Antibody Fv variants against 60S ribosomal protein L38

An arginine on a loop of the target, the eukaryotic 60S ribosomal protein L38, was the most distinctive residue of the site: it lay next to an aspartate and faced both acidic and basic side chains of the antibody. The structures and binding effects reported here, however plausible, were computed and not measured.

Target sequence: MNSDPDLYLLKRRPNNCDSSPVATRKTQVTMPKQIHEIKDFLLTARRKDARSVKIKRSRDVVKFKVRCSKYLYTLCVFDPEKADKLKQSLPPGLSVQDL

Starting Fv: VH: EVQLVESGGGLVQPGGSLRLSCAASGFKFSLYRMNWVRQAPGKGLEWVGEIESKSGSSTTHYAESVKGRFTISRDDSKNSLYLQMNSLKTEDTAVYYCARLVHFSVGHLRYARVFDPWGQGTTVTVSS VL: DIVMTQTPLSLSVTPGQPASISCKSSQSLVGKQGNTFLNWVLQKPGQSPQRLIYEASKRFSGVPDRFSGSGSGTDFTLKISRVEAEDVGVYYCMQTLGNATFGQGTKLEIK

Backbone model:
């Protein structure tokens, strides 16, 4: 069994809720990966290489972005109460920036 | 139980002012965009305006027919939405509803955007 | 603003017979993620509006399965397979792609 969560997520044909162009980025390890379920985001945020979470709220969506060593993982949450509950469920030792 | 209850309607003369309230319960009010919709007697539904959530800095949007005369505000500590109506005209006569705007996932980064719930309405009559 | 046009504006139906209501928008209601911002709302006599259908075709909890929505882009339809007395009221399509706008309403009556 492959234990790499990134491989699992790539097989789900995600639509990116971020409209920014990805292919033109210069920086290493900034390639976004889309997570589709809150459970999977929490597992990713609990990884030893998870460093920080940024939360960006827009009119229709709340984006949670967890910075890990290789990838920046993004979860889109559309229900604001679920977003609030997710923020409160983040690991306590993780740096959280609510933009 | 998620509930919205409007109040403050009444009879007012043209040029007058009136303030409507919408009391919210059963949900975390500060997280949601809120809307006013009105219905003139025997007519259809007409959107009046929207106020964004606390995280959207409570930004307001208005139908052209009410811009400059109506002001939407919210008090998140009181779970209350308000509509201040100034310079009222006879065509502002209507039942006024508040409605919560909700988002929920419909799969694969898609979402629905709906009004749920609606309040019971409060009647404003502008007559000379 | 997005203009919503309903037809017919009035509909009289024998109980047990089907009903069909058309709604057309002045522009596509499909968002960037492919979601459709078309809703149907029912206002029963003397009541406030209540939710019926979201995303053009999906029923809210508690809505009977005799109600079905269809359509895409700019053309939408609400069907009631067998009209019952409790279905009397005014049906509105509404869009939430931009600032909300409503169709004129279709009054459904039993004859």
């Amino acid at each position: 069994m492959n234990s790499d969560p990134d491989l699992y997520l790539l097989k789900r044909r995600p639509n990116n809720c971020d409209s920014s162009p990805v292919a033109t980025r210069k920086t290493q390890v900034t390639m976004p990966k889309q997570i589709h379920e809150i459970k999977d985001f929490l597992l990713t945020a609990r990884r030893k290489d998870a460093r920080s979470v940024k939360i960006k709220r827009s009119r229709d969506v709340v984006k949670f972005k967890v910075r890990c060593s290789k990838y920046l993982y993004t979860l889109c949450v559309f229900d604001p109460e679920k977003a609030d509950k997710l923020k409160q469920s983040l690991p306590p030792g993780l740096s959280v920036q609510d933009l | 139980e998620v509930q919205l209850v409007e109040s403050g309607g009444g009879l007012v003369q043209p040029g007058g002012s009136l303030r409507l309230s919408c009391a919210a319960s059963g949900f975390k009010f500060s997280l949601y965009r809120m809307n006013w919709v009105r219905q003139a007697p025997g007519k259809g539904l007409e959107w009046v305006g929207e106020i964004e959530s606390k995280s959207g800095s409570s930004t307001t949007h208005y139908a052209e027919s009410v811009k400059g005369r109506f002001t939407i505000s919210r008090d998140d500590s009181k779970n209350s939405l308000y509509l201040q109506m100034n310079s009222l005209k006879t065509e502002d006569t209507a039942v006024y509803y508040c409605a919560r705007l909700v988002h929920f996932s419909v799969g694969h980064l898609r979402y629905a955007r709906v009004f749920d719930p609606w309040g019971q309405g409060t009647t404003v009559t502008v007559s000379s | 603003d997005i203009v919503m046009t309903q037809t017919p504006l009035s509909l009289s139906v024998t109980p047990g017979q089907p009903a069909s209501i058309s709604c057309k928008s002045s522009q596509s209601l499909v968002g960037k993620q492919g979601n459709t911002f078309l809703n149907w709302v029912l206002q029963k006599p003397g009541q406030s509006p209540q939710r019926l259908i979201y995303e053009a075709s999906k029923r809210f909890s508690g809505v009977p399965d005799r109600f079905s929505g269809s359509g895409s882009g700019t053309d939408f339809t609400l069907k009631i397979s067998r009209v019952e007395a409790e279905d009397v009221g005014v049906y509105y399509c509404m869009q939430t792609l931009g600032n909300a706008t409503f169709g004129q309403g279709t009054k459904l009556e039993i004859k």

Residues are numbered sequentially along each chain, not by an antibody scheme. At the start, the target's Arg59 formed salt bridges with heavy-chain Glu50 and Glu52, while its Asp60 met heavy-chain Arg33, His103, Tyr111 and Arg113. CDR-H3 also covered target Phe78, and CDR-H1 rested on the target helix bearing Pro80, Glu81 and Asp84. Each variant was made from the best design so far, called the parent, and edits were carried forward only where stated.

Variant 1. The edit was heavy-chain Gly56 to Leu, in CDR-H2, where the glycine had made no lasting contact with the target. Predicted binding was greatly improved. The leucine lay against target Ser58 and Arg59, and probably helped by covering a part of the surface that glycine, lacking a side chain, could not reach. This variant became the parent.

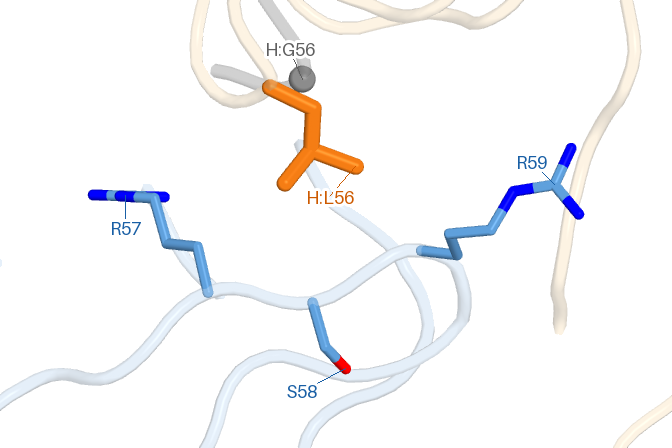
Heavy-chain Gly56 to Leu beside target Arg57, Ser58 and Arg59, with the old residue in gray, the new side chain in orange and the target's residues in blue. These views use one predicted model apiece and draw its polar contacts as dashes; a bond that most other predictions lack is treated as absent in the text.

Variant 2. Heavy-chain Glu52 to Asp in CDR-H2 was combined with Leu101 to Glu and Val102 to Ile in CDR-H3. Glu52 had rested against target Arg59 in a salt bridge, and the other two had no consistent target contact. The variant ranked higher than the parent. The shorter Asp52 kept the bridge without the packing, Ile102 stayed out of contact, and Glu101 sat near the like charge of target Asp60. Heavy-chain Leu31 reached target Asp84, while hydrogen bonds from heavy-chain Lys28 and His103 were lost. These contacts did not readily explain the gain, and no single edit could be credited. All three were carried forward.

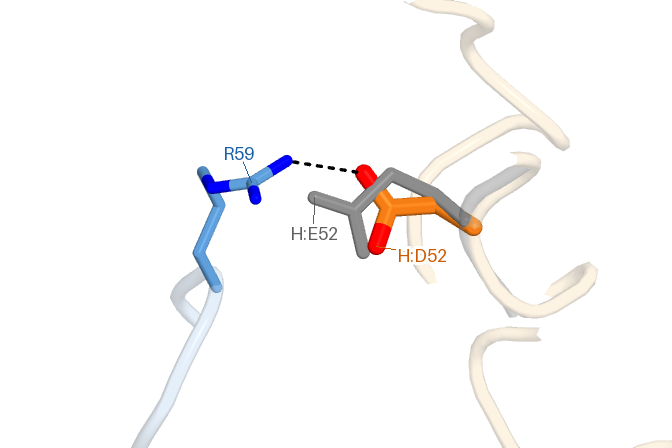
Heavy-chain Glu52 to Asp beside target Arg59, with the old binder laid onto the new pose.

Variant 3. Heavy-chain Asp52 to Tyr was paired with Ser105 to His in CDR-H3. The aspartate had bridged to target Arg59, and the serine had only grazed target Phe78. The variant scored far below the parent and could not be placed reliably on the target. Trading a small carboxylate for a large neutral ring beside the arginine was a plausible cause, although the histidine may have contributed.

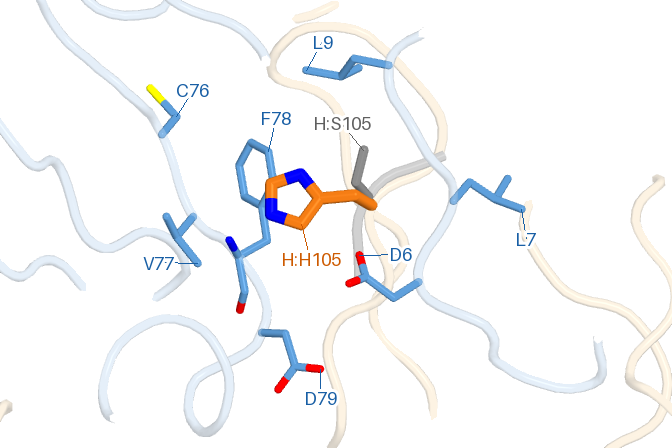
Heavy-chain Ser105 to His, overlaid on the parent's pose, near target Leu7, Leu9, Cys76 and Phe78.

Variant 4. The sole edit was heavy-chain Tyr111 to Leu, in CDR-H3. The tyrosine had hydrogen-bonded to target Asp60 and lain against both that residue and target Phe78. Predicted binding was sharply reduced, and no dependable model of the complex emerged. Leucine has neither a hydroxyl nor a flat ring, so it probably could not serve a carboxylate and an aromatic neighbour at once.

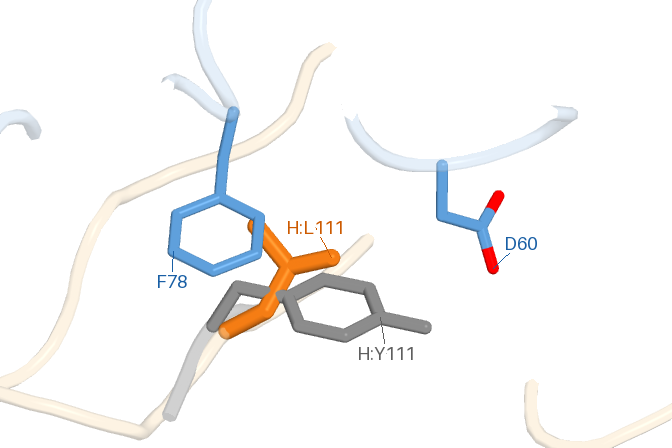
Heavy-chain Tyr111 to Leu, overlaid on the parent's pose, with target Asp60 and Phe78.

Variant 5. The edits were heavy-chain His103 to Tyr and Tyr111 to Phe, both in CDR-H3. Each old ring had touched target Phe78, and Tyr111 had also hydrogen-bonded to target Asp60. In silico, the variant underperformed the parent by a wide margin. Both new rings lay against target Asp60 and Phe78, but the hydrogen bond was gone. This suggested that aromatic packing alone was not enough, though the missing hydroxyl could not be separated from the larger ring at position 103.

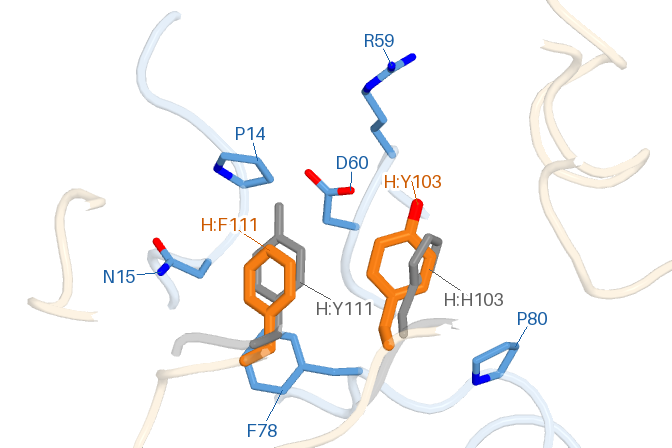
Heavy-chain His103 to Tyr and Tyr111 to Phe near target Arg59, Asp60, Phe78 and Pro80.

Variant 6. Heavy-chain Leu56 to Glu was made together with His103 to Trp. In the parent, the leucine had spanned target Arg57, Ser58 and Arg59, and the histidine had leaned on target Phe78. The variant ranked far lower, with its position on the target unresolved. Although a glutamate might seem suited to the nearby arginines, it may have been costly to bury, or the tryptophan may have been too large.

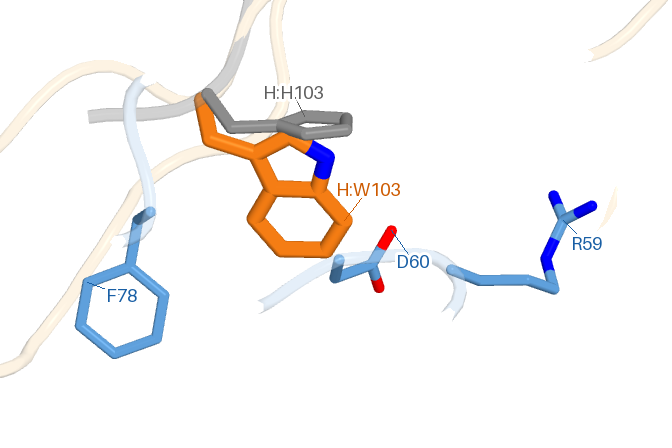
Heavy-chain His103 to Trp, overlaid on the parent's pose, with target Arg59, Asp60 and Phe78.

Variant 7. Heavy-chain Asp52 to Gln was tested alone, at a residue that had formed a salt bridge with target Arg59. Predicted binding was greatly reduced, and the bound arrangement was uncertain. Glutamine is about the size of the glutamate that occupied this position in the well-defined earlier interface, so loss of charge was a likelier explanation than added length.

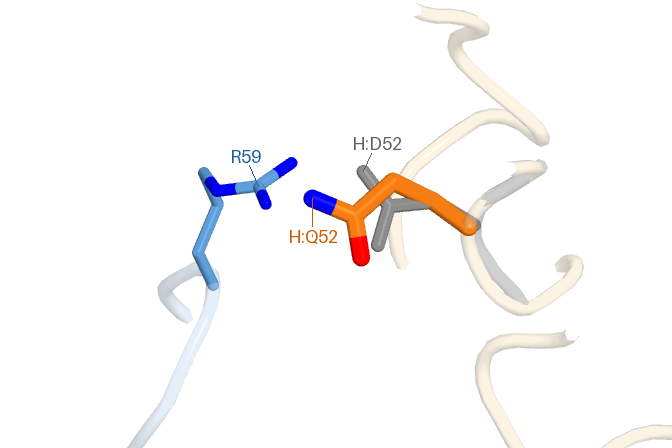
Heavy-chain Asp52 to Gln, overlaid on the parent's pose, beside target Arg59.

Variant 8. The same partner of target Arg59 was changed in another single edit, heavy-chain Asp52 to Trp. This variant scored far below the parent and gave no trustworthy contacts. The indole offered no negative charge to the arginine, and its bulk may also have crowded the target loop.

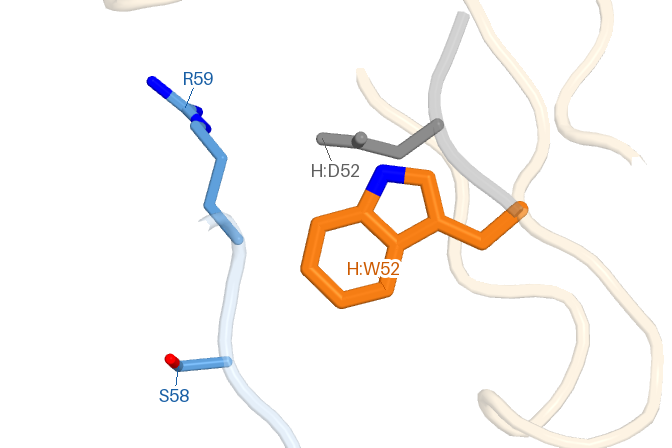
Heavy-chain Asp52 to Trp with target Ser58 and Arg59.

Variant 9. Heavy-chain Tyr32 to Asn in CDR-H1 accompanied His103 to Arg. The tyrosine had covered Pro80 and Glu81 on the target helix, and the histidine had met target Phe78. The pair ranked far lower than the parent, and no convincing complex was obtained. Asparagine presumably offered the helix less surface, while arginine added positive charge near heavy-chain Arg33 and Arg113. Either change could have been responsible.

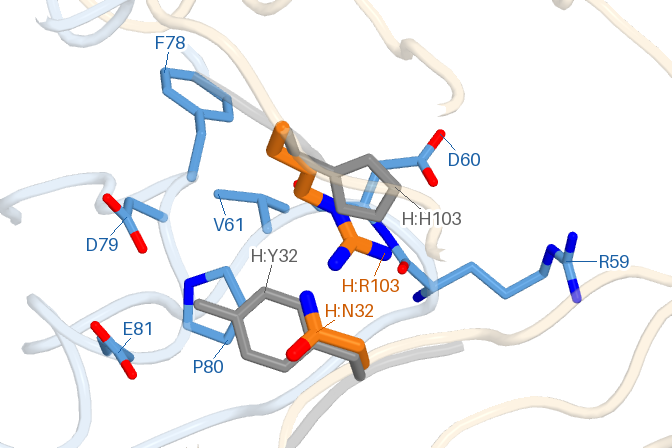
Heavy-chain Tyr32 to Asn and His103 to Arg, overlaid on the parent's pose, near target Asp60, Phe78, Pro80 and Glu81.

Variant 10. The edit was heavy-chain Glu50 to Ser, at the other CDR-H2 acid that had paired with target Arg59. The variant underperformed heavily in silico. The serine made no stable target contact, and the Fv shifted. Heavy-chain Asp52 lost its bridge to target Arg59, and heavy-chain Arg33 lost both its hydrogen bond to that residue's backbone and its bridge to target Asp60. A regained backbone hydrogen bond from heavy-chain Lys28 to target Glu81 did not compensate. Glu50 therefore appeared to hold a wider network together, perhaps by offsetting the charge of the closely spaced antibody and target arginines.

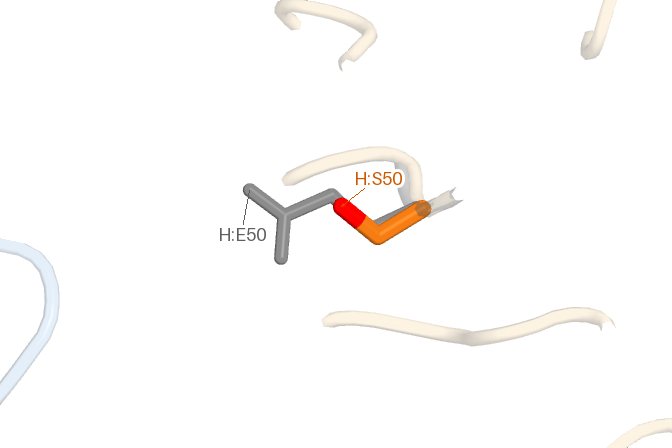
Heavy-chain Glu50 to Ser, with the old binder laid onto the new pose and no target residue near enough to draw.

Variant 11. The heavy-chain edits were Asp52 to Glu, His103 to Ala and Ser105 to Gln. The aspartate had bridged to target Arg59, while the histidine had rested on target Phe78 and the serine had brushed it. Predicted binding was reduced. In a shifted pose, Glu52 kept the bridge, Ala103 and Gln105 both touched target Phe78, and heavy-chain His108 reached target His36. Loss of the ring at position 103 may have loosened the fit, but the contacts did not identify a cause.

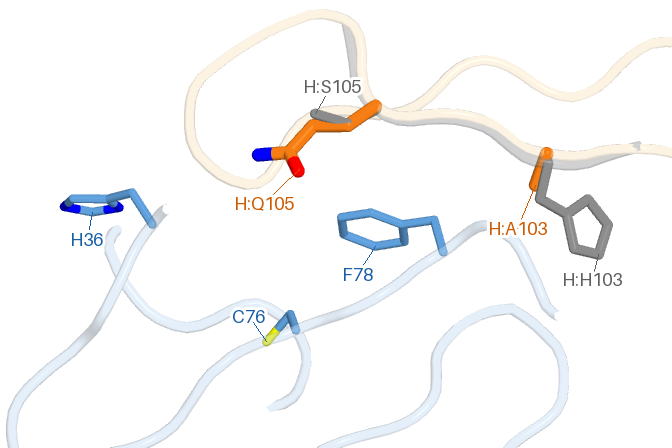
Heavy-chain His103 to Ala and Ser105 to Gln near target His36, Cys76 and Phe78, with the old binder laid onto the new pose.

Variant 12. Heavy-chain His108 to Ile altered a CDR-H3 residue that had made only glancing contact with target His36 and Phe78. Predicted binding was essentially unchanged. The isoleucine settled against target His36, and heavy-chain Tyr32 and His61 gained hydrogen bonds to target Glu81 and Arg59, respectively. The added contacts brought no evident benefit, which suggested a fairly tolerant position at the edge of the interface. The parent was retained.

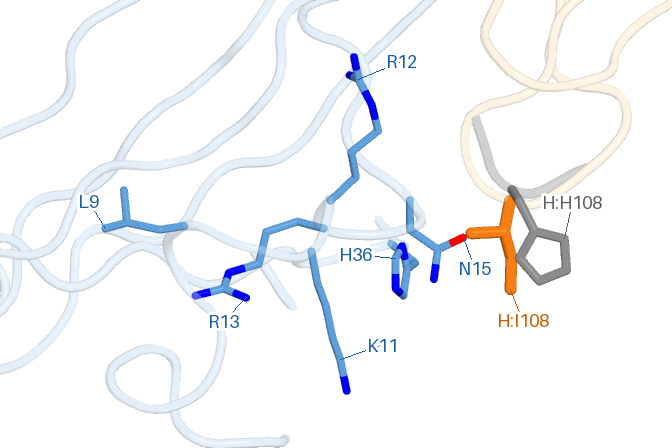
Heavy-chain His108 to Ile near target Leu9, Arg13, Asn15 and His36.

Variant 13. Heavy-chain Glu50 to Asp was combined with Tyr111 to Leu. The glutamate had paired with target Arg59, and the tyrosine had engaged target Asp60 and Phe78. The variant ranked far lower. Asp50 still formed the salt bridge, but Leu111 had no persistent target contact. The pose moved, with heavy-chain Leu109 leaving target Gln34 and heavy-chain Tyr32 gaining a hydrogen bond to target Glu81. Since the leucine edit alone had been very costly in variant 4, little could be concluded about the shorter acid.

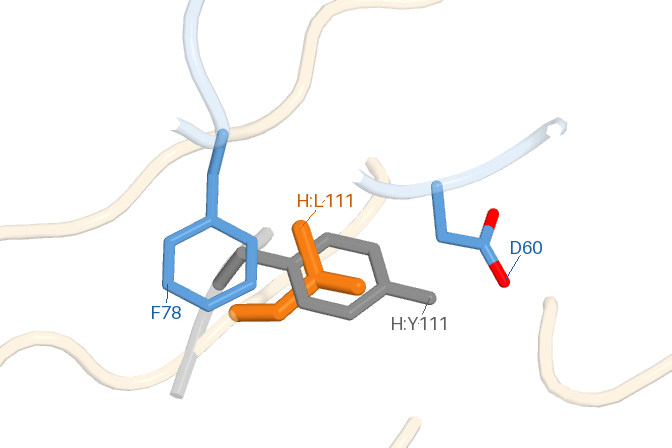
Heavy-chain Tyr111 to Leu with target Asp60 and Phe78.

Variant 14. Heavy-chain Arg33 to Leu in CDR-H1 was paired with Tyr111 to Arg. Arg33 had lain along target Arg59, hydrogen-bonded to its backbone and bridged to target Asp60; the tyrosine had contacted target Asp60 and Phe78. The variant scored far below the parent, and its placement was unreliable. Leucine cannot make those polar bonds, and a positive charge at position 111 apparently did not make up for the two residues removed.

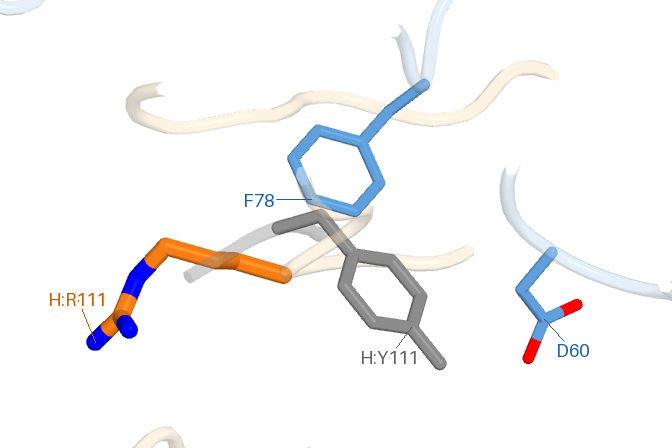
Heavy-chain Tyr111 to Arg, overlaid on the parent's pose, with target Asp60 and Phe78.

Variant 15. Heavy-chain Ser55 to Asp in CDR-H2 was joined by Ser105 to Trp and Val106 to Leu in CDR-H3. The serines had lightly touched target Arg57 and Phe78, respectively, and the valine had no regular target contact. Predicted binding was strongly reduced, with no well-defined complex. All three edits added bulk, so crowding was possible, but the sparse original contacts did not explain so large an effect.

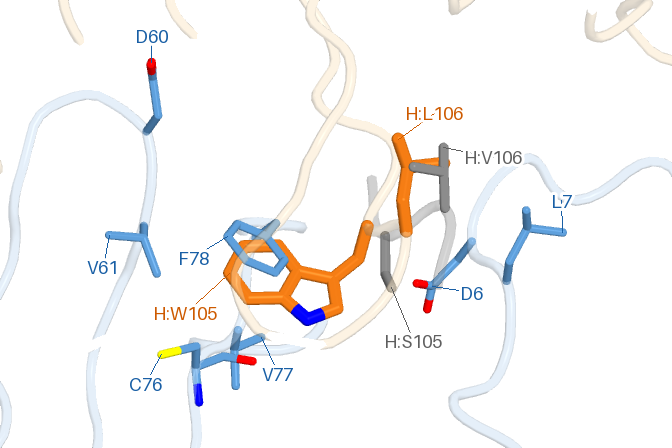
Heavy-chain Ser105 to Trp and Val106 to Leu, overlaid on the parent's pose, near target Leu7, Cys76, Val77 and Phe78.

Variant 16. Heavy-chain Asp52 to Asn was made with Gly107 to Ala and Arg110 to Gln in CDR-H3. The aspartate had bridged to target Arg59, the glycine had no sustained target contact, and the arginine had skimmed target Phe78. The variant greatly underperformed the parent in silico and could not be positioned with any certainty. Asparagine keeps the shape of aspartate without its charge, so the result was consistent with a preference for an acid here, although the other edits may have disturbed CDR-H3.

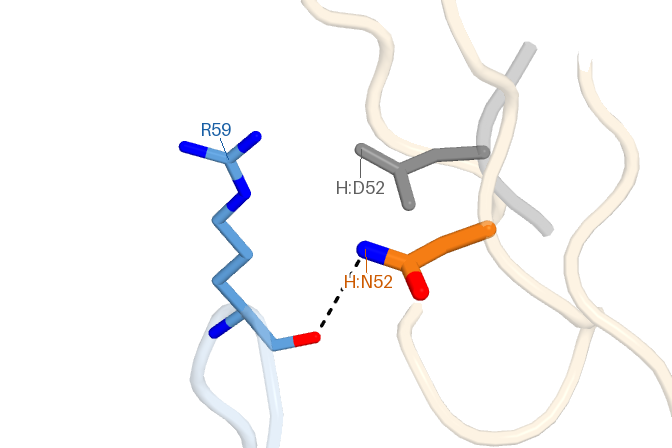
Heavy-chain Asp52 to Asn beside target Arg59.

Variant 17. Heavy-chain Leu56 to His was combined with Arg113 to Lys in CDR-H3. The leucine had covered target Arg57, Ser58 and Arg59, and the arginine had formed a salt bridge with target Asp60. The variant scored above the parent. His56 lay against both target arginines and hydrogen-bonded to the backbone of target Ser58. Lys113 kept the bridge and also pressed against target Asp60, though it came near the like charge of target Arg59. Heavy-chain Tyr32 gained a hydrogen bond to target Glu81 and heavy-chain Ser55 closed on target Arg57, while heavy-chain Asp52 lost its salt bridge. A better polar fit along the target loop was a reasonable explanation, but neither edit was tested alone. Both were kept.

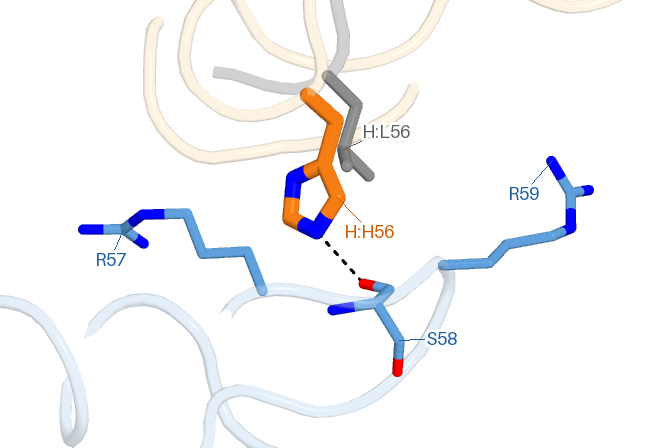
Heavy-chain Leu56 to His with target Arg57, Ser58 and Arg59.

Variant 17 was the best design overall and ranked far higher than the start. It differed from the starting Fv by heavy-chain Glu52 to Asp, Gly56 to His, Leu101 to Glu, Val102 to Ile and Arg113 to Lys, and its interface was predicted with confidence.

Final Fv: VH: EVQLVESGGGLVQPGGSLRLSCAASGFKFSLYRMNWVRQAPGKGLEWVGEIDSKSHSSTTHYAESVKGRFTISRDDSKNSLYLQMNSLKTEDTAVYYCAREIHFSVGHLRYAKVFDPWGQGTTVTVSS VL: DIVMTQTPLSLSVTPGQPASISCKSSQSLVGKQGNTFLNWVLQKPGQSPQRLIYEASKRFSGVPDRFSGSGSGTDFTLKISRVEAEDVGVYYCMQTLGNATFGQGTKLEIK

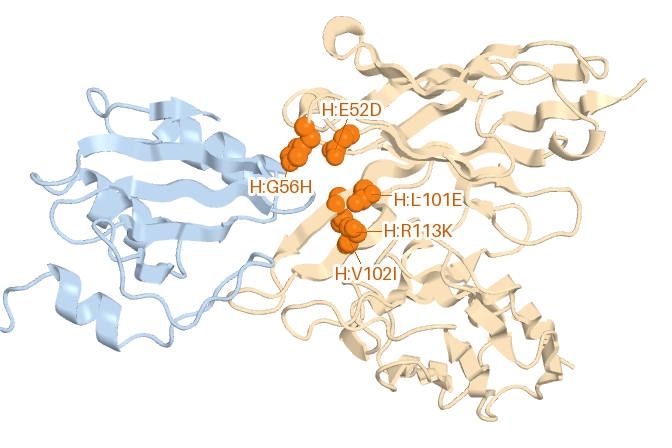
The whole final complex, with the target in pale blue, the Fv in pale orange and the side chains that differ from the start as orange spheres.

Against this target, the predictions favored a binder built around the target's Arg59, Asp60 and Phe78. The arginine was best met by acids at heavy-chain positions 50 and 52. Every variant with a neutral residue at either ranked far lower, although the final design suggested that the acid at 52 need not form a direct bridge. Target Asp60 was served by basic side chains at heavy-chain positions 33 and 113 and by heavy-chain Tyr111, whose ring also covered target Phe78. Heavy-chain position 56 favored a side chain able to lie along target Arg57 to Arg59, such as leucine or histidine.

Around this core, heavy-chain Lys28, Leu31 and Tyr32 held the target helix, and heavy-chain Leu109 with light-chain Lys32 and Gln33 met the target loop from Asn15 to Ser19, although none of these positions was tested on its own. The predictions argued most clearly against neutralizing either acid or replacing heavy-chain Tyr111. Less directly, because those edits came in combinations, they favored keeping heavy-chain Arg33 and His103 and avoiding a larger side chain at heavy-chain position 105.